Mutating a minibinder against a Paenibacillus peptidase S24-like protein

Our target is a peptidase S24-like protein from Paenibacillus, or possibly one domain of it.

The target sequence: MGKFFYRVNDDGMSGDYIHDGDLVLISETQYVSPNEISAIASDLDISRILLRRVTTDGSVYILVPSNPEYELESREEILVVGKVIKKVI

The starting binder: MKERKLRIEFADGTDPEKINEFVKKAKKIAKEFGGSDFRFELDGNTFTVYEFSDDDFDDESEIAFERMAKKLMDAKEKLGLGNIIYVED

The two are predicted to dock like this:
């Protein structure tokens, strides 16, 4: 079971007390669970990771921030690389 | 004997002098975490920090491990070497 530390680079999940500059531990998975914070890679560059909850309407994925200043995003395809399991204190 | 590892990857084409500077910093950082045996391996663009212990890794050792990983991440980012460190058990 693989894990990795990742340096957060936006405030999209600040409603979950995860802020820009925080270090999080991510457990590797390609699966989505509705109450978990998914780590979503941009294309082939896995060092650029977006942390969002993910839901679907059956046709697109909806990326849900917990910060009200951030907008929902819809994507036809996503590359899920993990889920956040803790913030490093 | 128990073993865990941090695996630190560098991108292809990374300046070897920056990798060597990181390795020197990493060894110094690991010395701050006495009470464990550490071994280091640089193989191409992969640097591995091995931690060995005669005992099971308890909660205190987990906190220390995460603090070490945070200092390693700080050093890695300061040298422009990326923002991910893998954990392997």
């Amino acid at each position: 079971m693989g894990k990795f530390f990742y340096r957060v680079n936006d405030d999209g999940m600040s409603g979950d007390y995860i802020h820009d500059g925080d270090l999080v531990l991510i457990s590797e998975t390609q699966y989505v669970s509705p109450n978990e914070i998914s780590a979503i890679a941009s294309d082939l560059d896995i060092s650029r990771i977006l942390l969002r909850r993910v839901t679907t309407d059956g046709s697109v994925y909806i990326l849900v921030p917990s910060n009200p200043e951030y907008e929902l995003e819809s994507r036809e395809e996503i590359l899920v690389v993990g889920k956040v399991i803790k913030k490093v204190i | 004997m128990k073993e865990r590892k941090l695996r630190i990857e560098f991108a292809d084409g990374t300046d070897p002098e920056k990798i060597n500077e990181f390795v020197k910093k990493a060894k110094k950082i690991a010395k701050e975490f006495g009470g464990s045996d550490f071994r280091f391996e640089l193989d191409g663009n992969t640097f591995t920090v091995y931690e060995f212990s005669d005992d099971d890794f308890d909660d205190e050792s987990e906190i220390a491990f995460e603090r070490m990983a945070k200092k390693l991440m700080d050093a890695k980012e300061k040298l422009g070497l990326g923002n991910i460190i893998y954990v392997e058990d």

All the structures and binding outcomes here are computed predictions, and none has been measured.

We begin with A75V, made on the starting binder as our parent. Ala75 sits in the binder's second helix and has no lasting contact with the target. The candidate ranks about level with the parent. Valine makes no steady contact either, so its extra bulk probably goes unused, and we keep the parent.

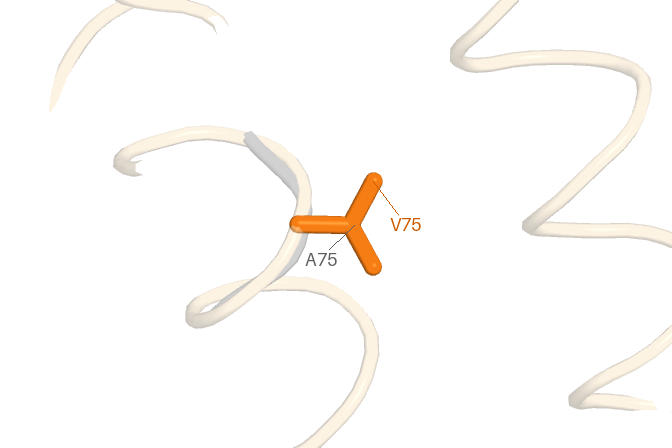
A75V, with no target residue near enough to draw; close-ups show the old side chain in gray, the new one in orange and target residues in blue. Here and below, any dashes link polar atoms that lie close in one sampled model; the text counts only contacts that most of the models share.

Now take E66Q, in the same helix. Glu66 lies against the target's Phe5 and Lys86 and forms a salt bridge with that lysine. Computed binding goes down. Glutamine still touches Phe5 but loses Lys86. Since the two side chains are nearly the same shape, the missing negative charge is the likely cause.

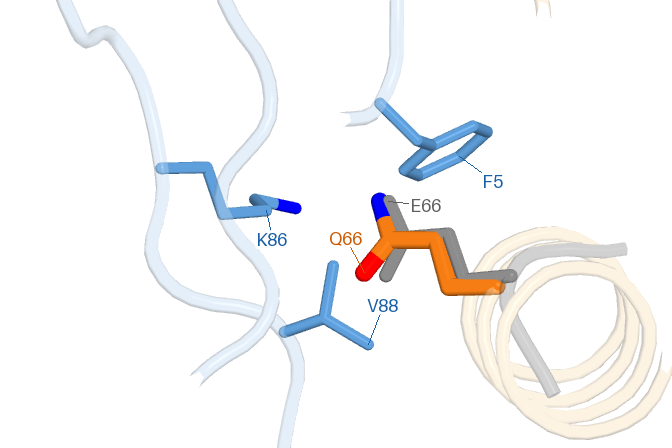
E66Q with target Phe5, Lys86 and Val88.

A69D/I85S changes two binder residues that meet the target's Phe5. Ala69 rests on it from the second helix, and Ile85, in the fourth strand, forms a backbone hydrogen bond with it. This candidate ranks far lower, with no reliable bound arrangement. Polar groups may be poorly tolerated around that aromatic ring, but we cannot separate the two mutations.

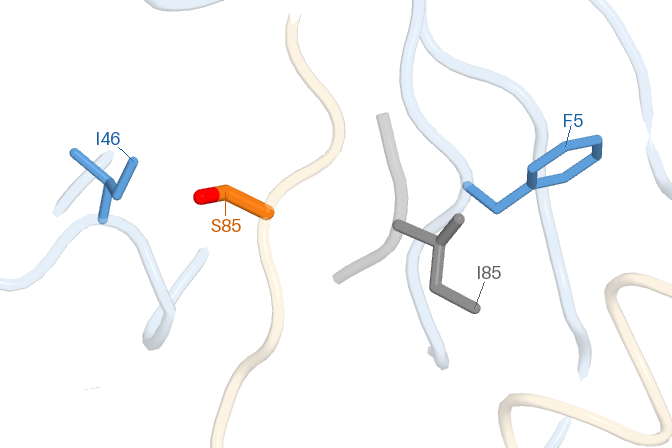
I85S laid onto the parent's pose, with target Phe5 and Ile46.

Next comes L6R/I84L. Leu6, in the binder's first strand, touches target Phe5, while Ile84, in the fourth, touches target Phe4 and Tyr6. The pair is predicted to bind much worse. Arginine has no steady contact, whereas Leu84 keeps both aromatic partners and adds target Ser47. The binder's Asn83 also loses its backbone hydrogen bond to target Arg7. Putting a charge in place of Leu6 is a plausible culprit, though neither mutation is tested alone.

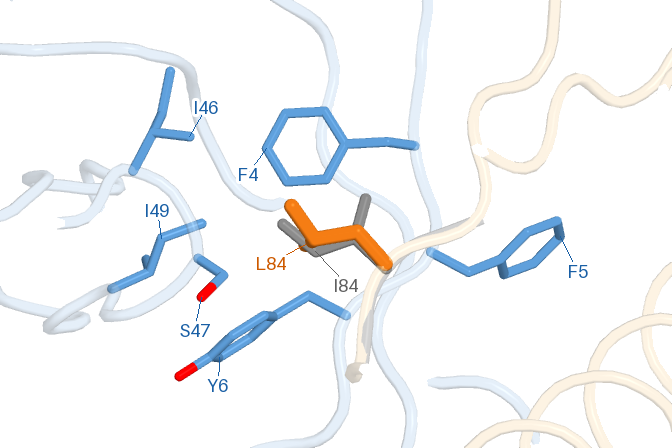
I84L with target Phe4, Phe5, Tyr6, Ile46, Ser47 and Ile49.

With M73Q we return to the second helix, where Met73 lies across the target's Phe5 and Leu23. The candidate scores below the parent. Glutamine keeps only Leu23, and the binder's Asn83 loses both its contact with target Tyr6 and its backbone bond to target Arg7. A polar amide probably suits this greasy patch less well than methionine does.

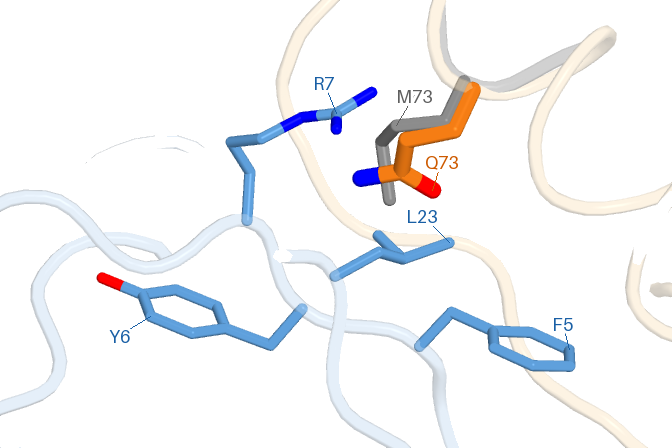
M73Q with target Phe5, Tyr6, Arg7 and Leu23.

What about Asn83 itself, in a binder loop? N83S replaces a residue that touches target Tyr6 and hydrogen-bonds to the backbones of target Arg7 and Ser47. Computed binding is essentially unchanged. Serine retains just the backbone bond to Arg7, which suggests that the asparagine side chain adds little. The parent stays.

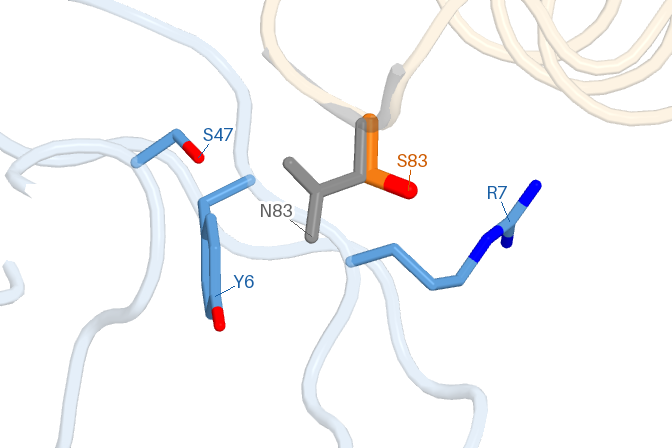
N83S with target Tyr6, Arg7 and Ser47.

E66R reverses the charge of the glutamate that touches target Phe5 and pairs with target Lys86. It is predicted to weaken binding sharply. Arginine lies against target Lys86 and Val88, placing positive beside positive, and the binder's Lys70 now sits near target Arg7 as well. Repulsion would explain why this costs more than neutral glutamine.

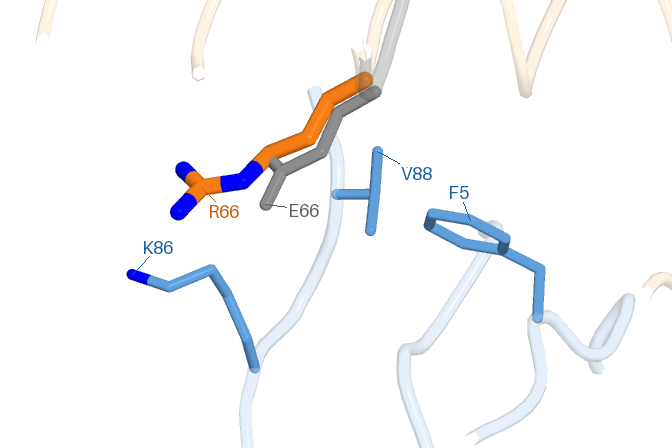
E66R with target Phe5, Lys86 and Val88.

In M73W, tryptophan replaces the methionine resting on target Phe5 and Leu23. The candidate ranks far below the parent, and the prediction cannot place it on the target with confidence. The rigid indole is probably too large. Taken with glutamine, this suggests the site needs a side chain that is both nonpolar and slim.

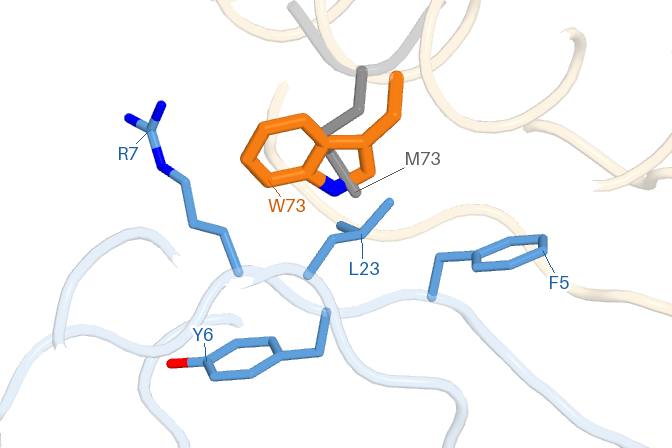
M73W with target Phe5, Tyr6, Arg7 and Leu23.

Y86F removes the hydroxyl from the binder's Tyr86, which leans on target Phe4 from the fourth strand. It scores about the same as the parent. Phenylalanine keeps Phe4 and adds target Ile46, while binder Asn83 loses its bond to target Ser47. The hydroxyl appears dispensable, but we do not carry the mutation forward.

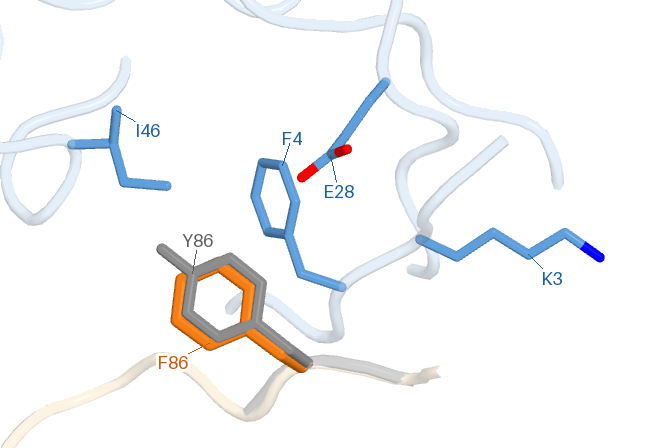
Y86F with target Lys3, Phe4, Glu28 and Ile46.

Consider A69Y/E77D, both in the second helix. Ala69 touches target Phe5, and Glu77 lies against target Arg7 in a salt bridge. Computed binding falls steeply, and no dependable complex emerges. A tyrosine may not fit where alanine sat so close to the target, although the shortened acid could also contribute.

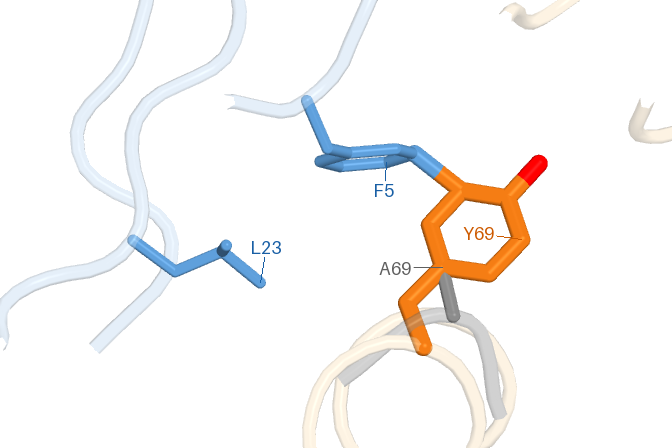
A69Y with target Phe5 and Leu23.

D74E/Y86A lengthens the binder's Asp74, another salt-bridge partner of target Arg7, and trims away the ring that meets target Phe4. This candidate is predicted to bind far worse. Glu74 only grazes Arg7, and Ala86 hardly reaches target Lys3 and Phe4. Both interactions fade together, so either could account for the drop.

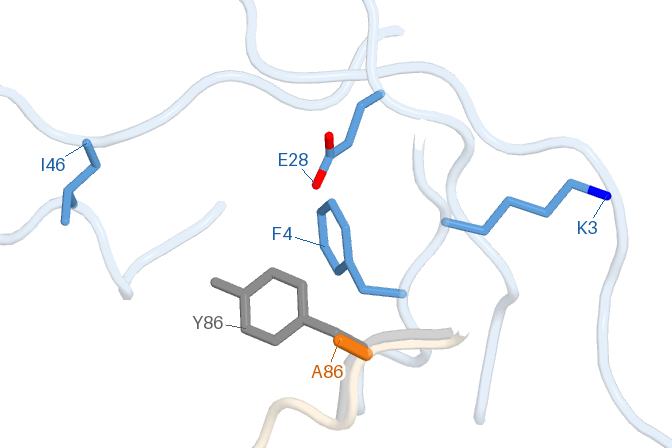
Y86A with target Lys3, Phe4, Glu28 and Ile46.

E66L offers a hydrophobic side chain in place of the glutamate beside target Phe5 and Lys86. It ranks much lower. Leucine touches both of those residues and target Val88 too, but the salt bridge is gone, as is the backbone bond between binder Asn83 and target Arg7. Nonpolar contact apparently cannot stand in for the charge pair.

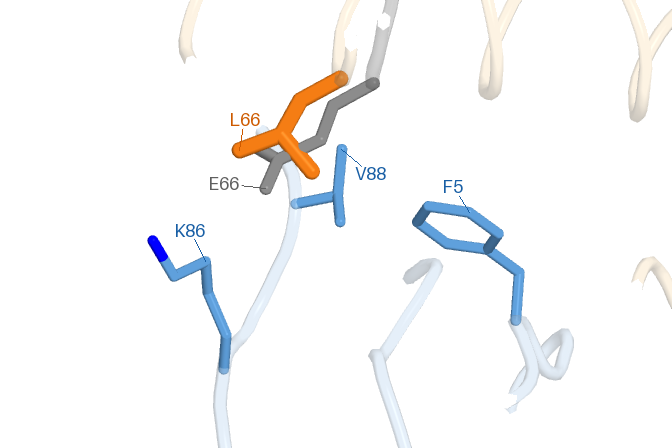
E66L with target Phe5, Lys86 and Val88.

We turn to K70F/I85N. Lys70 reaches from the second helix to target Leu23, and Ile85 bonds through its backbone to target Phe5. The pair scores far below the parent, without a trustworthy bound pose. The new ring may crowd the interface, or asparagine, which favors strands less than isoleucine does, may unsettle the pairing. We cannot tell which.

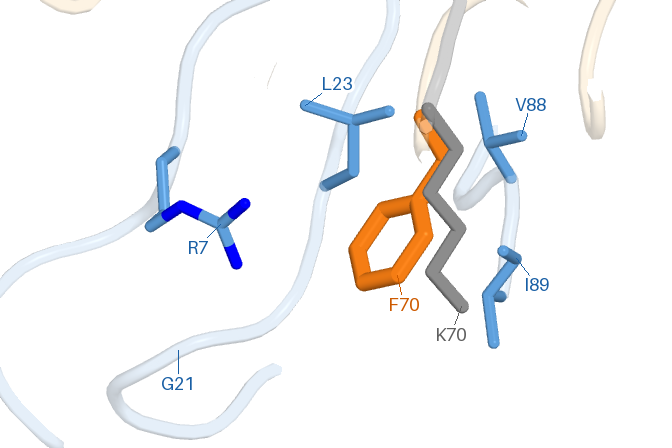
K70F with target Arg7, Gly21, Leu23, Val88 and Ile89.

L6E/E66T alters two binder residues that touch target Phe5, with Glu66 also bridging to target Lys86. Computed binding drops a long way. Glu6 merely brushes Phe5, and Thr66 touches only target Val88. The binder's Phe65 now meets Phe5, while its Asn83 leaves target Tyr6. The result fits the earlier losses of this salt bridge, though the new charge at position 6 may share the blame.

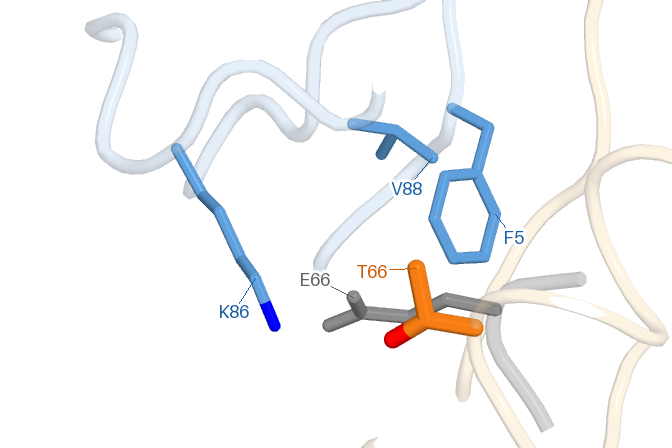
E66T with target Phe5, Lys86 and Val88.

D43K/F65L changes Asp43 in the binder's second strand and Phe65 in its second helix, neither of which steadily touches the target in the parent. The candidate ranks higher and becomes our new parent. The new side chains make no steady contact either. Elsewhere, binder Met73 gains target Tyr6 and Arg7, and Ile85 settles against target Phe5, while Asn83 loses its bond to target Ser47. The effect may be indirect, through a small shift in how the binder sits, and we cannot credit either mutation alone.

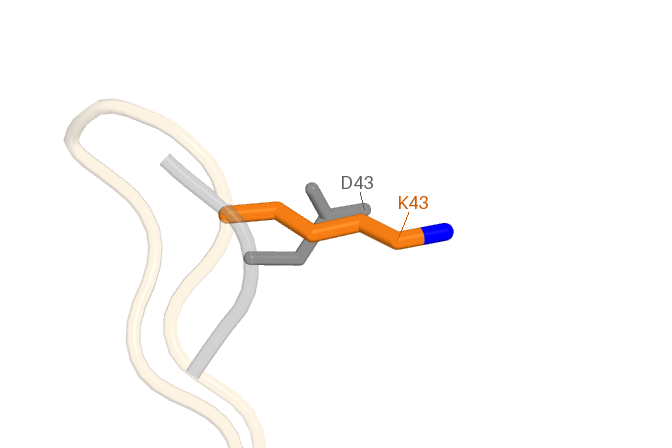
D43K, with no target residue near enough to draw.

On that parent we try I85Y. Ile85 now both touches target Phe5 and shares a backbone hydrogen bond with it. The mutation is predicted to weaken binding greatly, leaving no convincing placement on the target. Tyrosine can make the same backbone bond, so the side chain is the likely problem. With the earlier serine and asparagine candidates, this hints at a need for a nonpolar residue of about isoleucine's size.

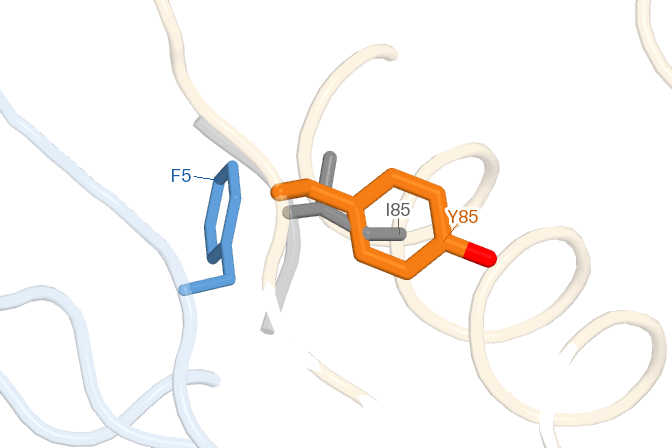
I85Y with target Phe5.

E77T replaces the helix glutamate that rests against target Arg7 and forms a salt bridge with it. Computed binding goes up, and this candidate becomes the parent. Threonine still touches Arg7 without the charge pair, while binder Ile84 loses target Tyr6 and Ile85 no longer presses on target Phe5. These contacts do not explain the gain. Binder Asp74 still pairs with Arg7, so perhaps a second acid is unnecessary.

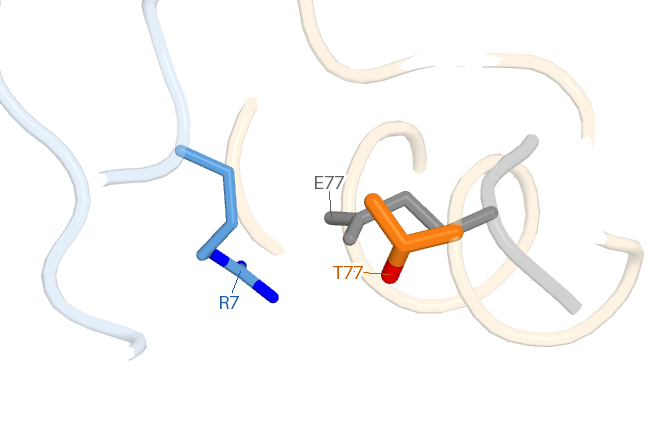
E77T with target Arg7.

T14S/V49I makes conservative changes to Thr14, in a binder loop, and Val49, in its third strand, both without steady target contact. The candidate ranks about even with the parent. Neither replacement engages the target, which probably explains the lack of effect, and the parent is retained.

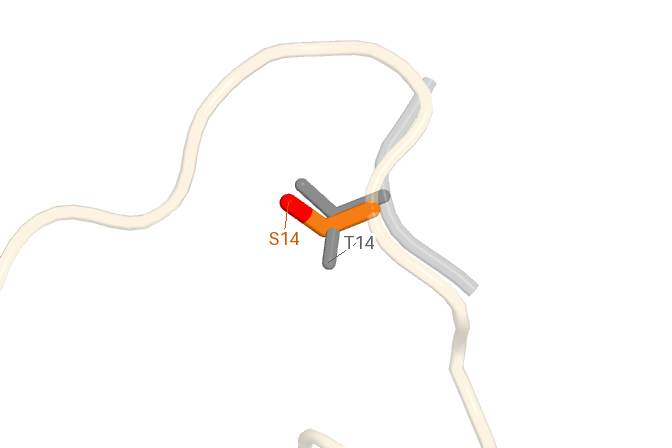
T14S, with no target residue near enough to draw.

The best design overall therefore carries D43K/F65L/E77T. It ranks far above the starting binder, and its interface is predicted with confidence.

Its sequence: MKERKLRIEFADGTDPEKINEFVKKAKKIAKEFGGSDFRFELKGNTFTVYEFSDDDFDDESEIALERMAKKLMDAKTKLGLGNIIYVED

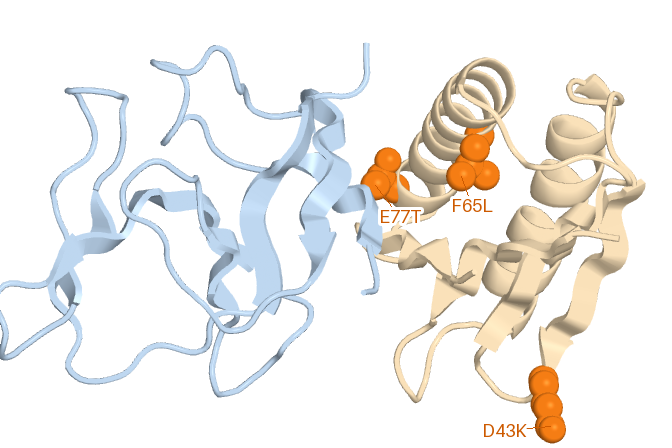
The final complex, with the target in pale blue, the binder in pale orange and the side chains that differ from the start as orange spheres.

So what does this target want? The predictions favor a binder strand paired along the target's own, with backbone hydrogen bonds from binder Val87, Ile85 and Asn83 to target Lys3, Phe5 and Arg7, respectively. Position 83 accepts serine. Position 85 does best with isoleucine among the residues tried, and 86 accepts either tyrosine or phenylalanine against target Phe4, which binder Ile84 also touches.

Beside that strand, the predictions favor a helix covering target Phe5 and Leu23, with slim, nonpolar methionine at 73 and probably a small residue at 69. They favor glutamate at 66, facing target Lys86, over every replacement tried. At target Arg7, the best design keeps Asp74 as the charged partner and uses neutral threonine at 77, so not every salt bridge is worth keeping.

The changes to avoid, on these predictions, are removing or reversing the charge at 66, putting bulky rings at 73 or 85, and making 73 polar. Charges at 6 or 69 and polar residues at 85 also look risky, although we see them only alongside other mutations.